Side-chain swaps in a nanobody against a Marinococcus DUF3219 protein

A tyrosine on one of the target's helices, ringed by nanobody side chains, was the most distinctive residue of the starting site. The target was a DUF3219 domain-containing protein from Marinococcus, possibly a single domain of it. All structures and effects on binding described here came from computation, not experiment.

Target sequence: MIYIDSRAFQEETLRRYDRTEEGKQLVEFTFLVTHEEYHDVTVLLYENDFNVQVGESEPFQAEILQYSTDTVNLYEPGSRSRYTLALIEKLTEEPQLFG

Starting nanobody: QVQLQESGGGLVQAGGSLRLSCAAAGRTYYIQMMGWFRQAPGKEREFVGTMFIDFNITYYADSVKGRFIISRDNAKNTVYLQMNSLKPEDTAVYYCAAIAEDDETNRIKNYWGQGTQVTVSS

This is the structural model for those sequences.
Amino acid sequence: MIYIDSRAFQEETLRRYDRTEEGKQLVEFTFLVTHEEYHDVTVLLYENDFNVQVGESEPFQAEILQYSTDTVNLYEPGSRSRYTLALIEKLTEEPQLFG
Amino acid sequence: QVQLQESGGGLVQAGGSLRLSCAAAGRTYYIQMMGWFRQAPGKEREFVGTMFIDFNITYYADSVKGRFIISRDNAKNTVYLQMNSLKPEDTAVYYCAAIAEDDETNRIKNYWGQGTQVTVSS
């Protein structure tokens, strides 16, 4: 189970979960998107800044490294699109405010 | 770096039509998706519709399905929102958004326009 901003996604395949040469967390997984889920998934992609938790691991802030889909018949009831999503950790460099 | 500029907003009577444009300018990039969001006064920004550019496939929120049409020109840098059968409930600031790969870093970035006002009078 992969959580993105507290939404649970049941991965079909966990292709990668490790660190890049630069030490950033990287997760790549596939999941199925139903007709009813397209709205929320599309909004998520446009936000492109989210908290990711893989199972019970420590969460990390991420952005999209790459995505792809193999089927896009979004209006057919019962259809499912397979998304492949690769998420990479963001560096946290925001100024710290004391107030 | 990438700048999105909306145009075509204005005042229109209920039942009328408007066509919004969103032009992308700036550094070289690969646009994967372009779409539209809107925000009415006192409400959260809501999804209107998107186009998956390489597949030329569109997806719309239920509230606008059948009335709004997203299209693009062959140059890939401009998308349109044709809004038909407008209702007072469509009154909002409309924002263009894009997901694009930056050719310098090969990272996915999201971009947002400044918005264009659409007002539908009854």

Numbering is sequential along each chain and follows no antibody scheme. The tyrosine, target Tyr46, lay against binder Met33, Phe37, Thr50, Ala97 and Ile99. Binder Phe47 and Tyr59 covered the preceding helical turns, and CDR3 reached the target strand bearing Glu63 and Ile64. Each trial applied its swaps to the binder's current lead, initially this starting design, and was compared with it.

In trial 1, Asn106→Leu in CDR3 left the ranking essentially unchanged. The asparagine had only grazed target Gln66, and the leucine grazed target Leu65, apparently too lightly for its hydrophobic surface to matter. The swap was not kept.

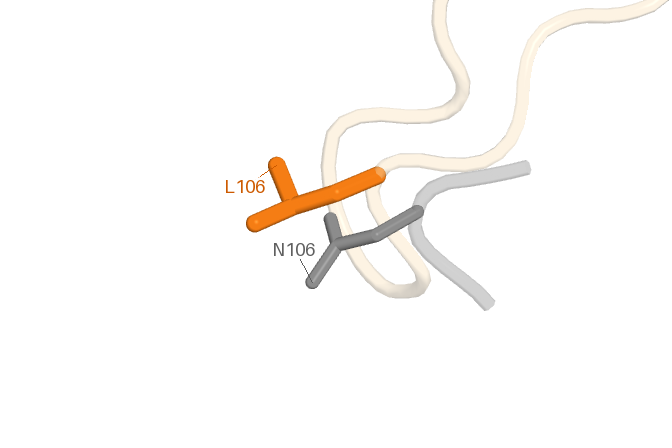
Asn106→Leu, with the old side chain gray and the new one orange; target residues, blue in the close-ups, are too distant to be drawn here. These views use one predicted model apiece and draw its polar contacts as dashes; some don't hold up in repeat predictions, and the text doesn't count them.

Trial 2, Lys109→Arg in CDR3, also ranked level with the current lead and was set aside. Both positively charged residues skimmed target Asn48. The arginine came near target Glu63 as well, but formed no salt bridge.

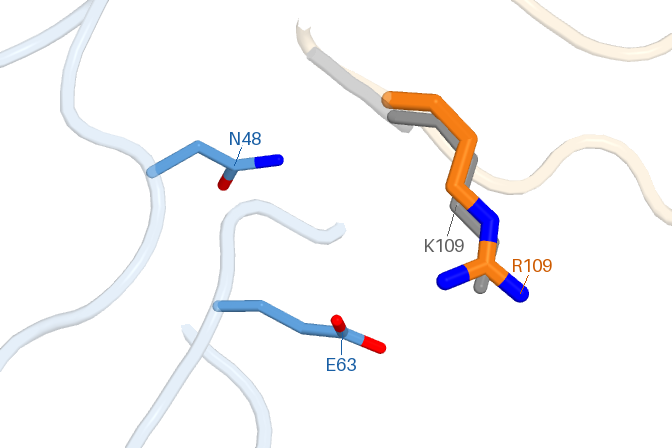
Lys109→Arg beside target Asn48 and Glu63.

Ala97→Trp, in trial 3, was expected to reduce affinity. This CDR3 alanine had rested against target Tyr46, and with tryptophan the complex could not be modelled reliably. The large indole probably took up room needed by the tyrosine.

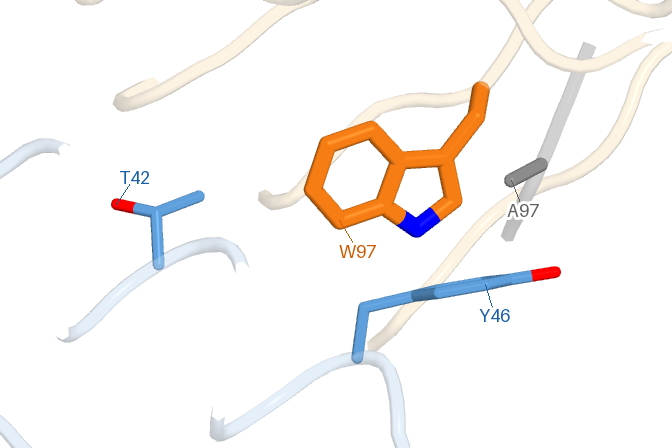
Ala97→Trp with target Thr42 and Tyr46.

Trial 4 combined Met34→Asp/Tyr59→Phe/Ile99→Lys and ranked lower. Binder Met34 had made a backbone hydrogen bond to target Tyr46, Tyr59 had touched target Tyr38, His39, Leu74 and Tyr75, and Ile99 had met target Leu45 and Tyr46. The variant's placement was uncertain. Burying new charges near the tyrosine could have been costly, but no single swap could be blamed.

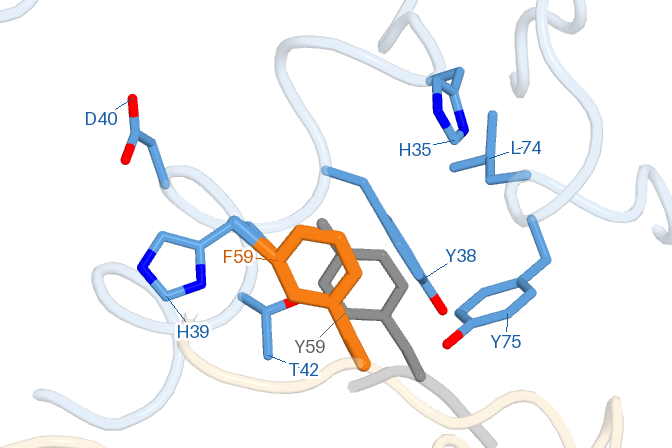
Tyr59→Phe among target Tyr38, His39, Leu74 and Tyr75.

With Met33→Val in CDR1, trial 5 ranked far lower. The methionine had lain across target Leu45 and Tyr46, whereas the valine variant had no dependable binding mode. Valine branches right beside the backbone and may have fitted poorly, though the lost contacts alone did not explain so large a drop.

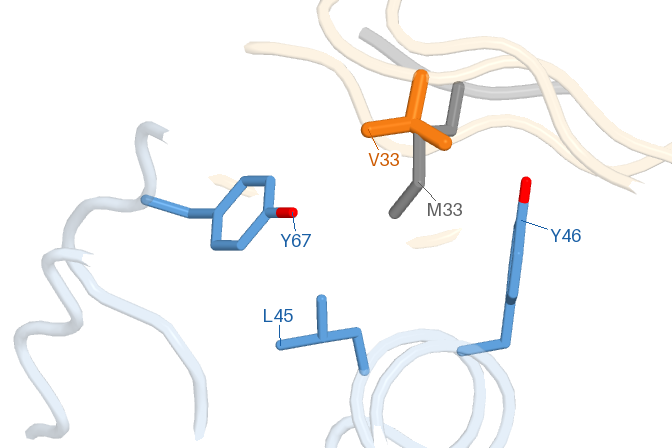
Met33→Val near target Leu45, Tyr46 and Tyr67.

Trial 6, Gly35→Leu/Tyr59→Arg, was expected to reduce affinity. The backbone of CDR1 Gly35 had hydrogen-bonded to target Tyr46, while CDR2 Tyr59 had sat in a largely aromatic patch. No trustworthy complex emerged, and either crowding at the former or charge at the latter might have been responsible.

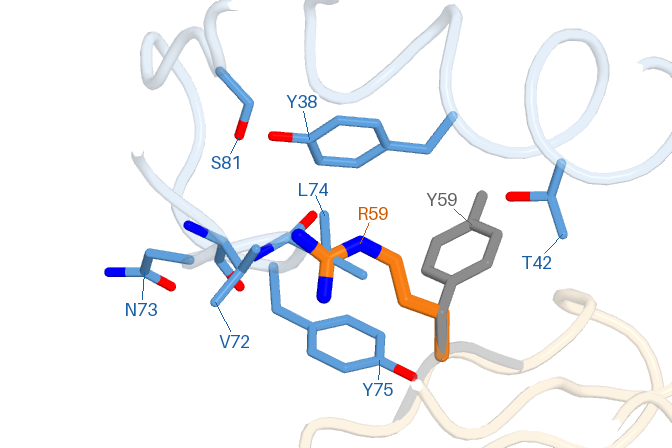
Tyr59→Arg, laid onto the earlier design's pose, with target Tyr38, Leu74 and Tyr75.

Thr50→Ile in CDR2 ranked lower in trial 7. The threonine had touched target Thr42 and Tyr46 and hydrogen-bonded to the latter; with isoleucine, the binder's position became uncertain. The larger side chain lacks a hydroxyl, so it plausibly both crowded the tyrosine and deprived it of a polar partner.

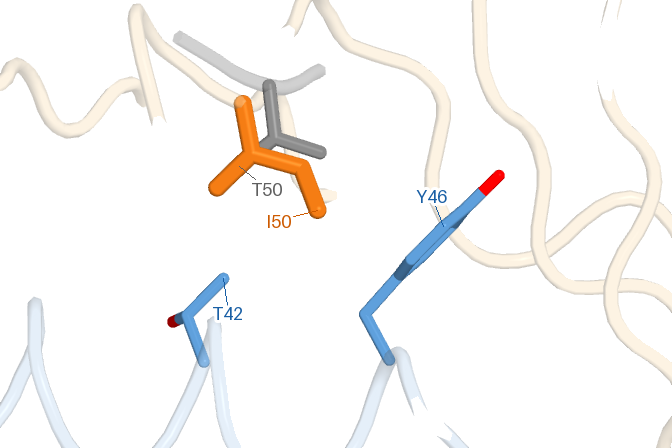
Thr50→Ile beside target Thr42 and Tyr46.

Trial 8 made the single swap Gly35→Val, which was expected to reduce affinity. No reliable model of the complex was obtained. Valine still has the backbone groups with which glycine bonded to target Tyr46, so its side chain probably obstructed the ring's close approach.

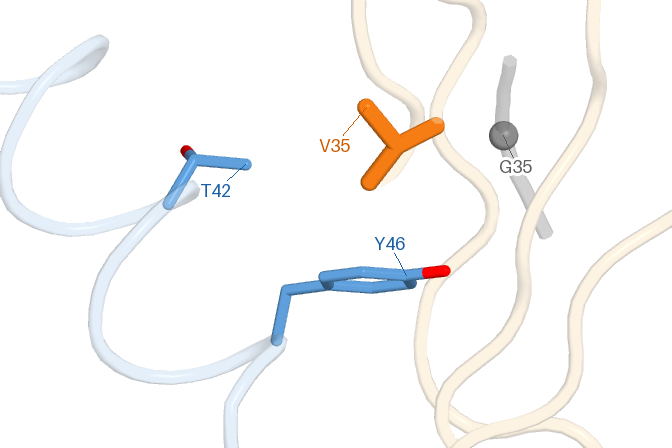
Gly35→Val with target Thr42 and Tyr46.

Gly35→Phe, in trial 9, ranked far lower. Again the glycine's bond to target Tyr46 gave way to an uncertain binding mode. The steeper fall with a larger residue suggested that the tyrosine needed the space glycine leaves empty. The starting design remained the current lead.

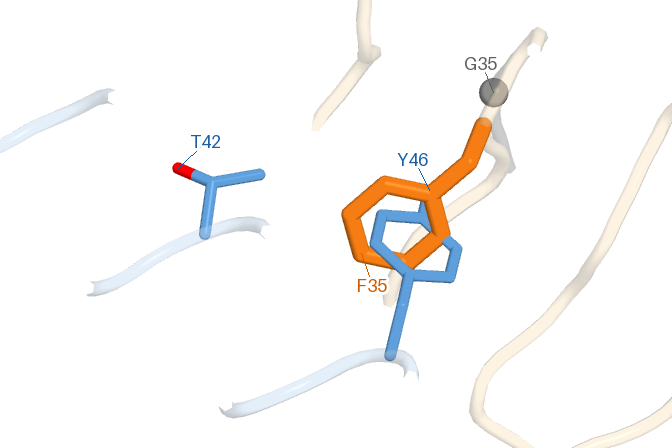
Gly35→Phe, laid onto the earlier design's pose, with target Thr42 and Tyr46.

Trial 10 paired Lys109→Arg/Asn110→Thr in CDR3 and was expected to enhance affinity. Residue 109 still only brushed target Asn48. Binder Asn110 had touched Asn48 and hydrogen-bonded to the backbone of target Tyr46 and Glu47, whereas the threonine settled against Tyr46 itself. Because the arginine alone had been neutral, the gain probably came from threonine's added enclosure of the tyrosine. Both swaps entered the current lead.

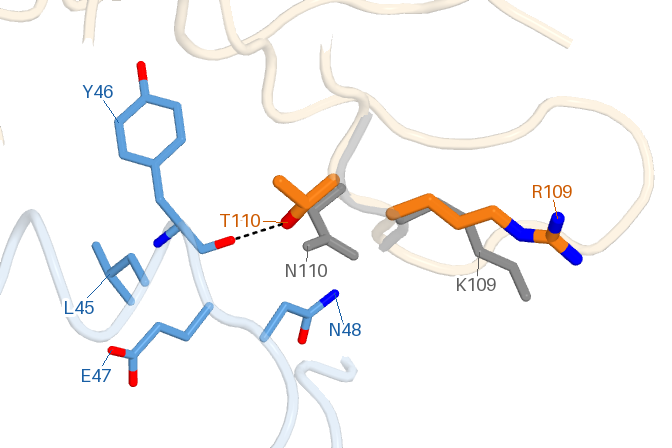
Asn110→Thr and Lys109→Arg near target Leu45, Tyr46, Glu47 and Asn48.

In trial 11, Phe55→Leu/Tyr59→Trp/Ile108→Met ranked lower and was dropped. CDR2 residue 55 was marginal before and after. The tryptophan touched target Tyr38 and Leu74 but gave up the tyrosine's contacts with target His39 and Tyr75, including a hydrogen bond to the His39 backbone, and binder Phe52 left Tyr38. In CDR3, the methionine kept the links to target Asn48 and Ile64, adding a backbone hydrogen bond to Ile64 and contact with target Tyr67. These mixed changes identified no single cause.

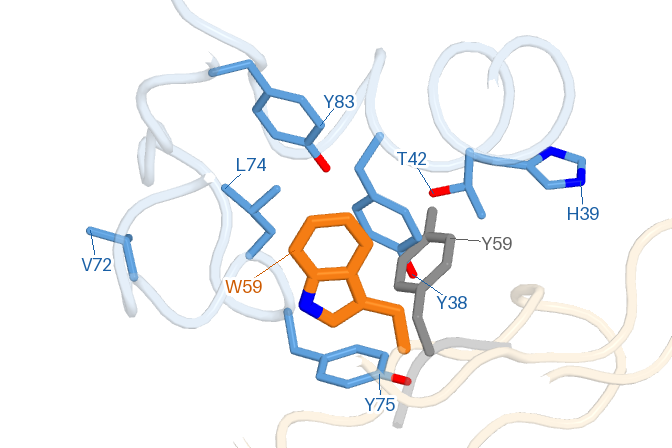
Tyr59→Trp among target Tyr38, His39, Leu74 and Tyr75.

Gly35→Ile/Phe52→Asn/Arg107→Val was expected to reduce affinity sharply in trial 12. The swaps added bulk beside target Tyr46, removed an aromatic CDR2 contact with target Tyr38 and eliminated a CDR3 salt bridge to target Glu63. The complex could not be placed with confidence. Earlier results made position 35 a likely contributor, though the other two swaps were not tested alone.

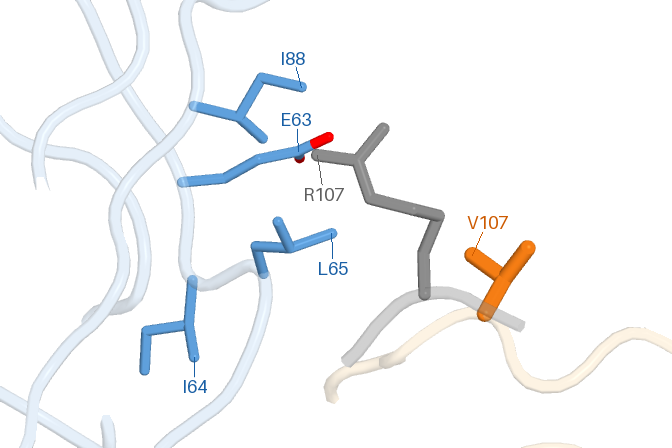
Arg107→Val, laid onto the earlier design's pose, with target Glu63, Ile64, Leu65 and Ile88.

Trial 13, Tyr59→Leu, ranked about the same as the current lead and was not retained. Leucine kept target Tyr38 and gained Leu74 while losing His39 and Tyr75. Binder Ile57 reached target Thr71, and binder Phe52 parted from Tyr38. Neither an aromatic ring nor the hydrogen bond to His39 therefore seemed essential at position 59.

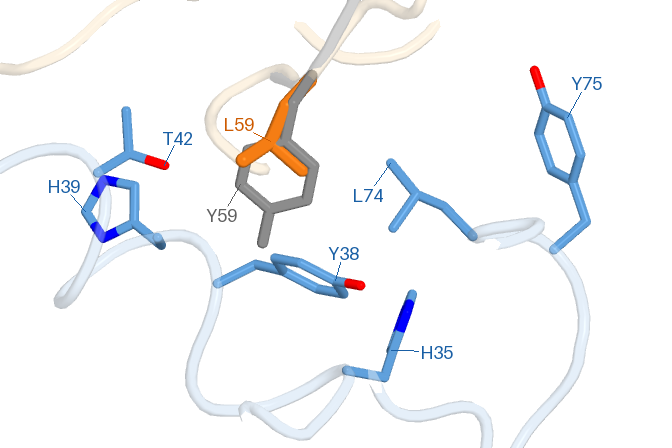
Tyr59→Leu with target Tyr38, His39, Leu74 and Tyr75.

Trial 14 introduced Gln32→Asn/Phe52→Ile/Ile99→Leu, one swap in each CDR, and ranked higher. Asn32 stayed against target Tyr67, and Ile52 barely reached target Tyr38, which the phenylalanine had pressed against. Leu99 retained target Leu45 and Tyr46 and added Tyr67, perhaps because leucine branches farther from the backbone. Binder Ile57 and Arg107 gained target Asn73 and Ile88, respectively, while binder Tyr60 traded a hydrogen bond to target Tyr75 for packing. Credit could not be divided, and all three swaps joined the current lead.

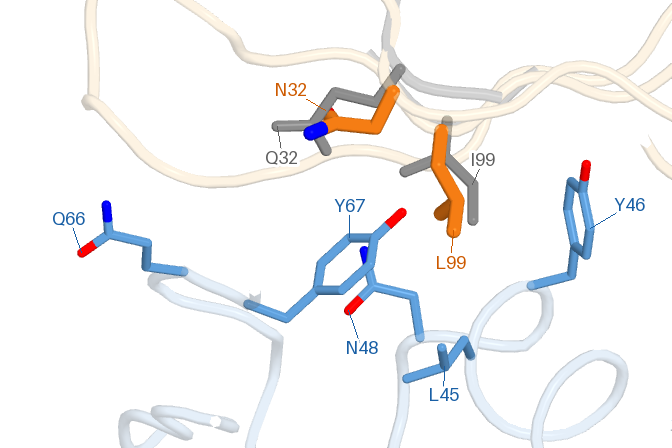
Ile99→Leu and Gln32→Asn near target Leu45, Tyr46 and Tyr67.

Ile108→Val in CDR3 left predicted affinity much the same in trial 15 and was not adopted. The shorter residue lost target Tyr67 but still touched target Ile64 and kept its backbone hydrogen bonds to Asn48 and Ile64. Binder Tyr59 gained a bond to the target Leu74 backbone. Position 108 appeared to contribute largely through its main chain.

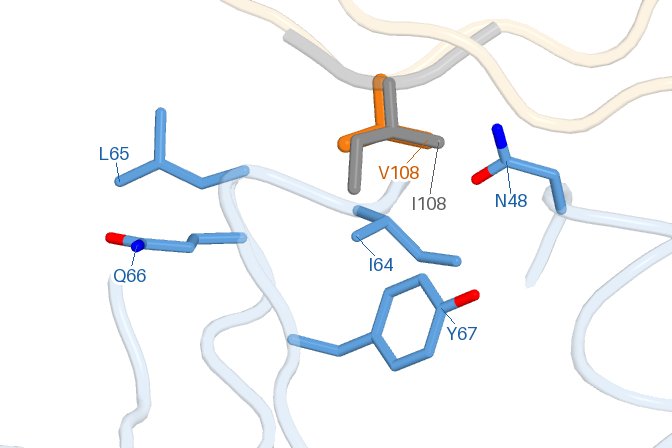
Ile108→Val with target Asn48, Ile64 and Tyr67.

In trial 16, Met33→Asp was expected to enhance affinity. In place of methionine's contacts with target Leu45 and Tyr46, the aspartate lay against target Tyr67 and hydrogen-bonded to it. A carboxylate is a good acceptor for a tyrosine hydroxyl, an option valine had lacked, although valine was tried in an earlier design. In CDR3, Thr105 and Arg107 reached target Leu91, and Arg107 bonded to the target Glu89 backbone and escaped the like charge of target Lys24. The variant became the current lead.

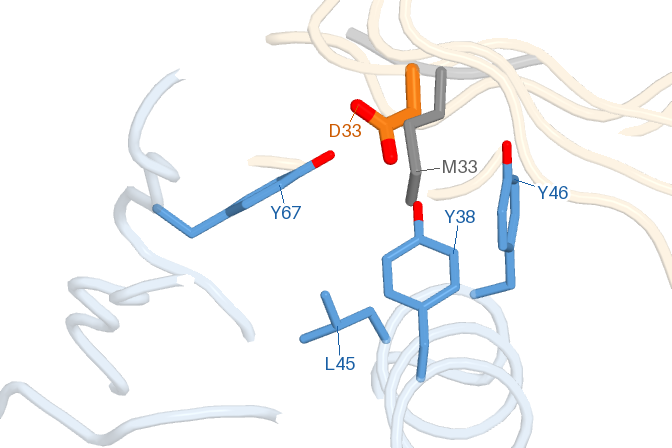
Met33→Asp near target Leu45, Tyr46 and Tyr67.

Trial 17, Gly35→Phe/Thr50→Ile/Leu99→Val, ranked far lower and was discarded. All three original residues had contacted target Tyr46, with Leu99 also spanning target Leu45 and Tyr67, and the variant yielded no credible complex. The first two swaps had each ranked lower alone, so the valine's own effect remained unknown.

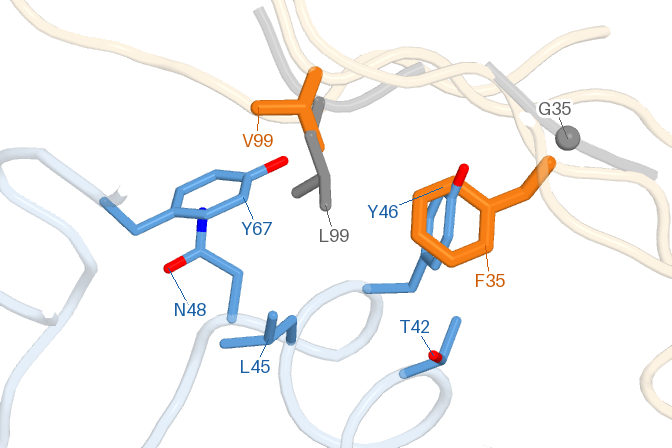
Leu99→Val and Gly35→Phe, laid onto the earlier design's pose, with target Leu45, Tyr46 and Tyr67.

The best design was that of trial 16, carrying Gln32→Asn/Met33→Asp/Phe52→Ile/Ile99→Leu/Lys109→Arg/Asn110→Thr. It ranked far higher than the start, and its interface was predicted with confidence.

Final nanobody: QVQLQESGGGLVQAGGSLRLSCAAAGRTYYINDMGWFRQAPGKEREFVGTMIIDFNITYYADSVKGRFIISRDNAKNTVYLQMNSLKPEDTAVYYCAALAEDDETNRIRTYWGQGTQVTVSS

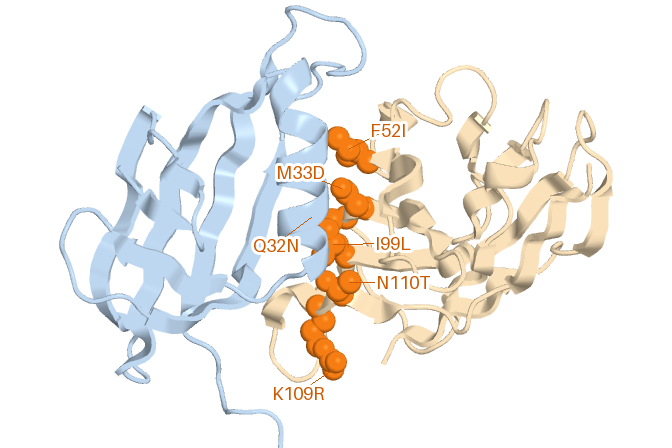
The final complex, with the target pale blue, the binder pale orange and the side chains that differ from the start as orange spheres.

Overall, the predictions favored a close-fitting pocket for target Tyr46: glycine at binder position 35, a small residue at 97 and threonine at 50, with Phe37, Leu99 and Thr110 completing the walls. At target Tyr67 they favored short polar partners, Asp33 together with Asn32, which bonded to the tyrosine's backbone in the final model. The best design also kept binder Phe47 on the target helix, backbone bonds from residue 108 to target Asn48 and Ile64, and the Arg107 salt bridge to target Glu63. Position 59 accepted tyrosine or leucine, position 108 isoleucine or valine, and single swaps at 106 and 109 mattered little. The predictions argued against bulk at 35 or 97, isoleucine at 50 and valine at 33.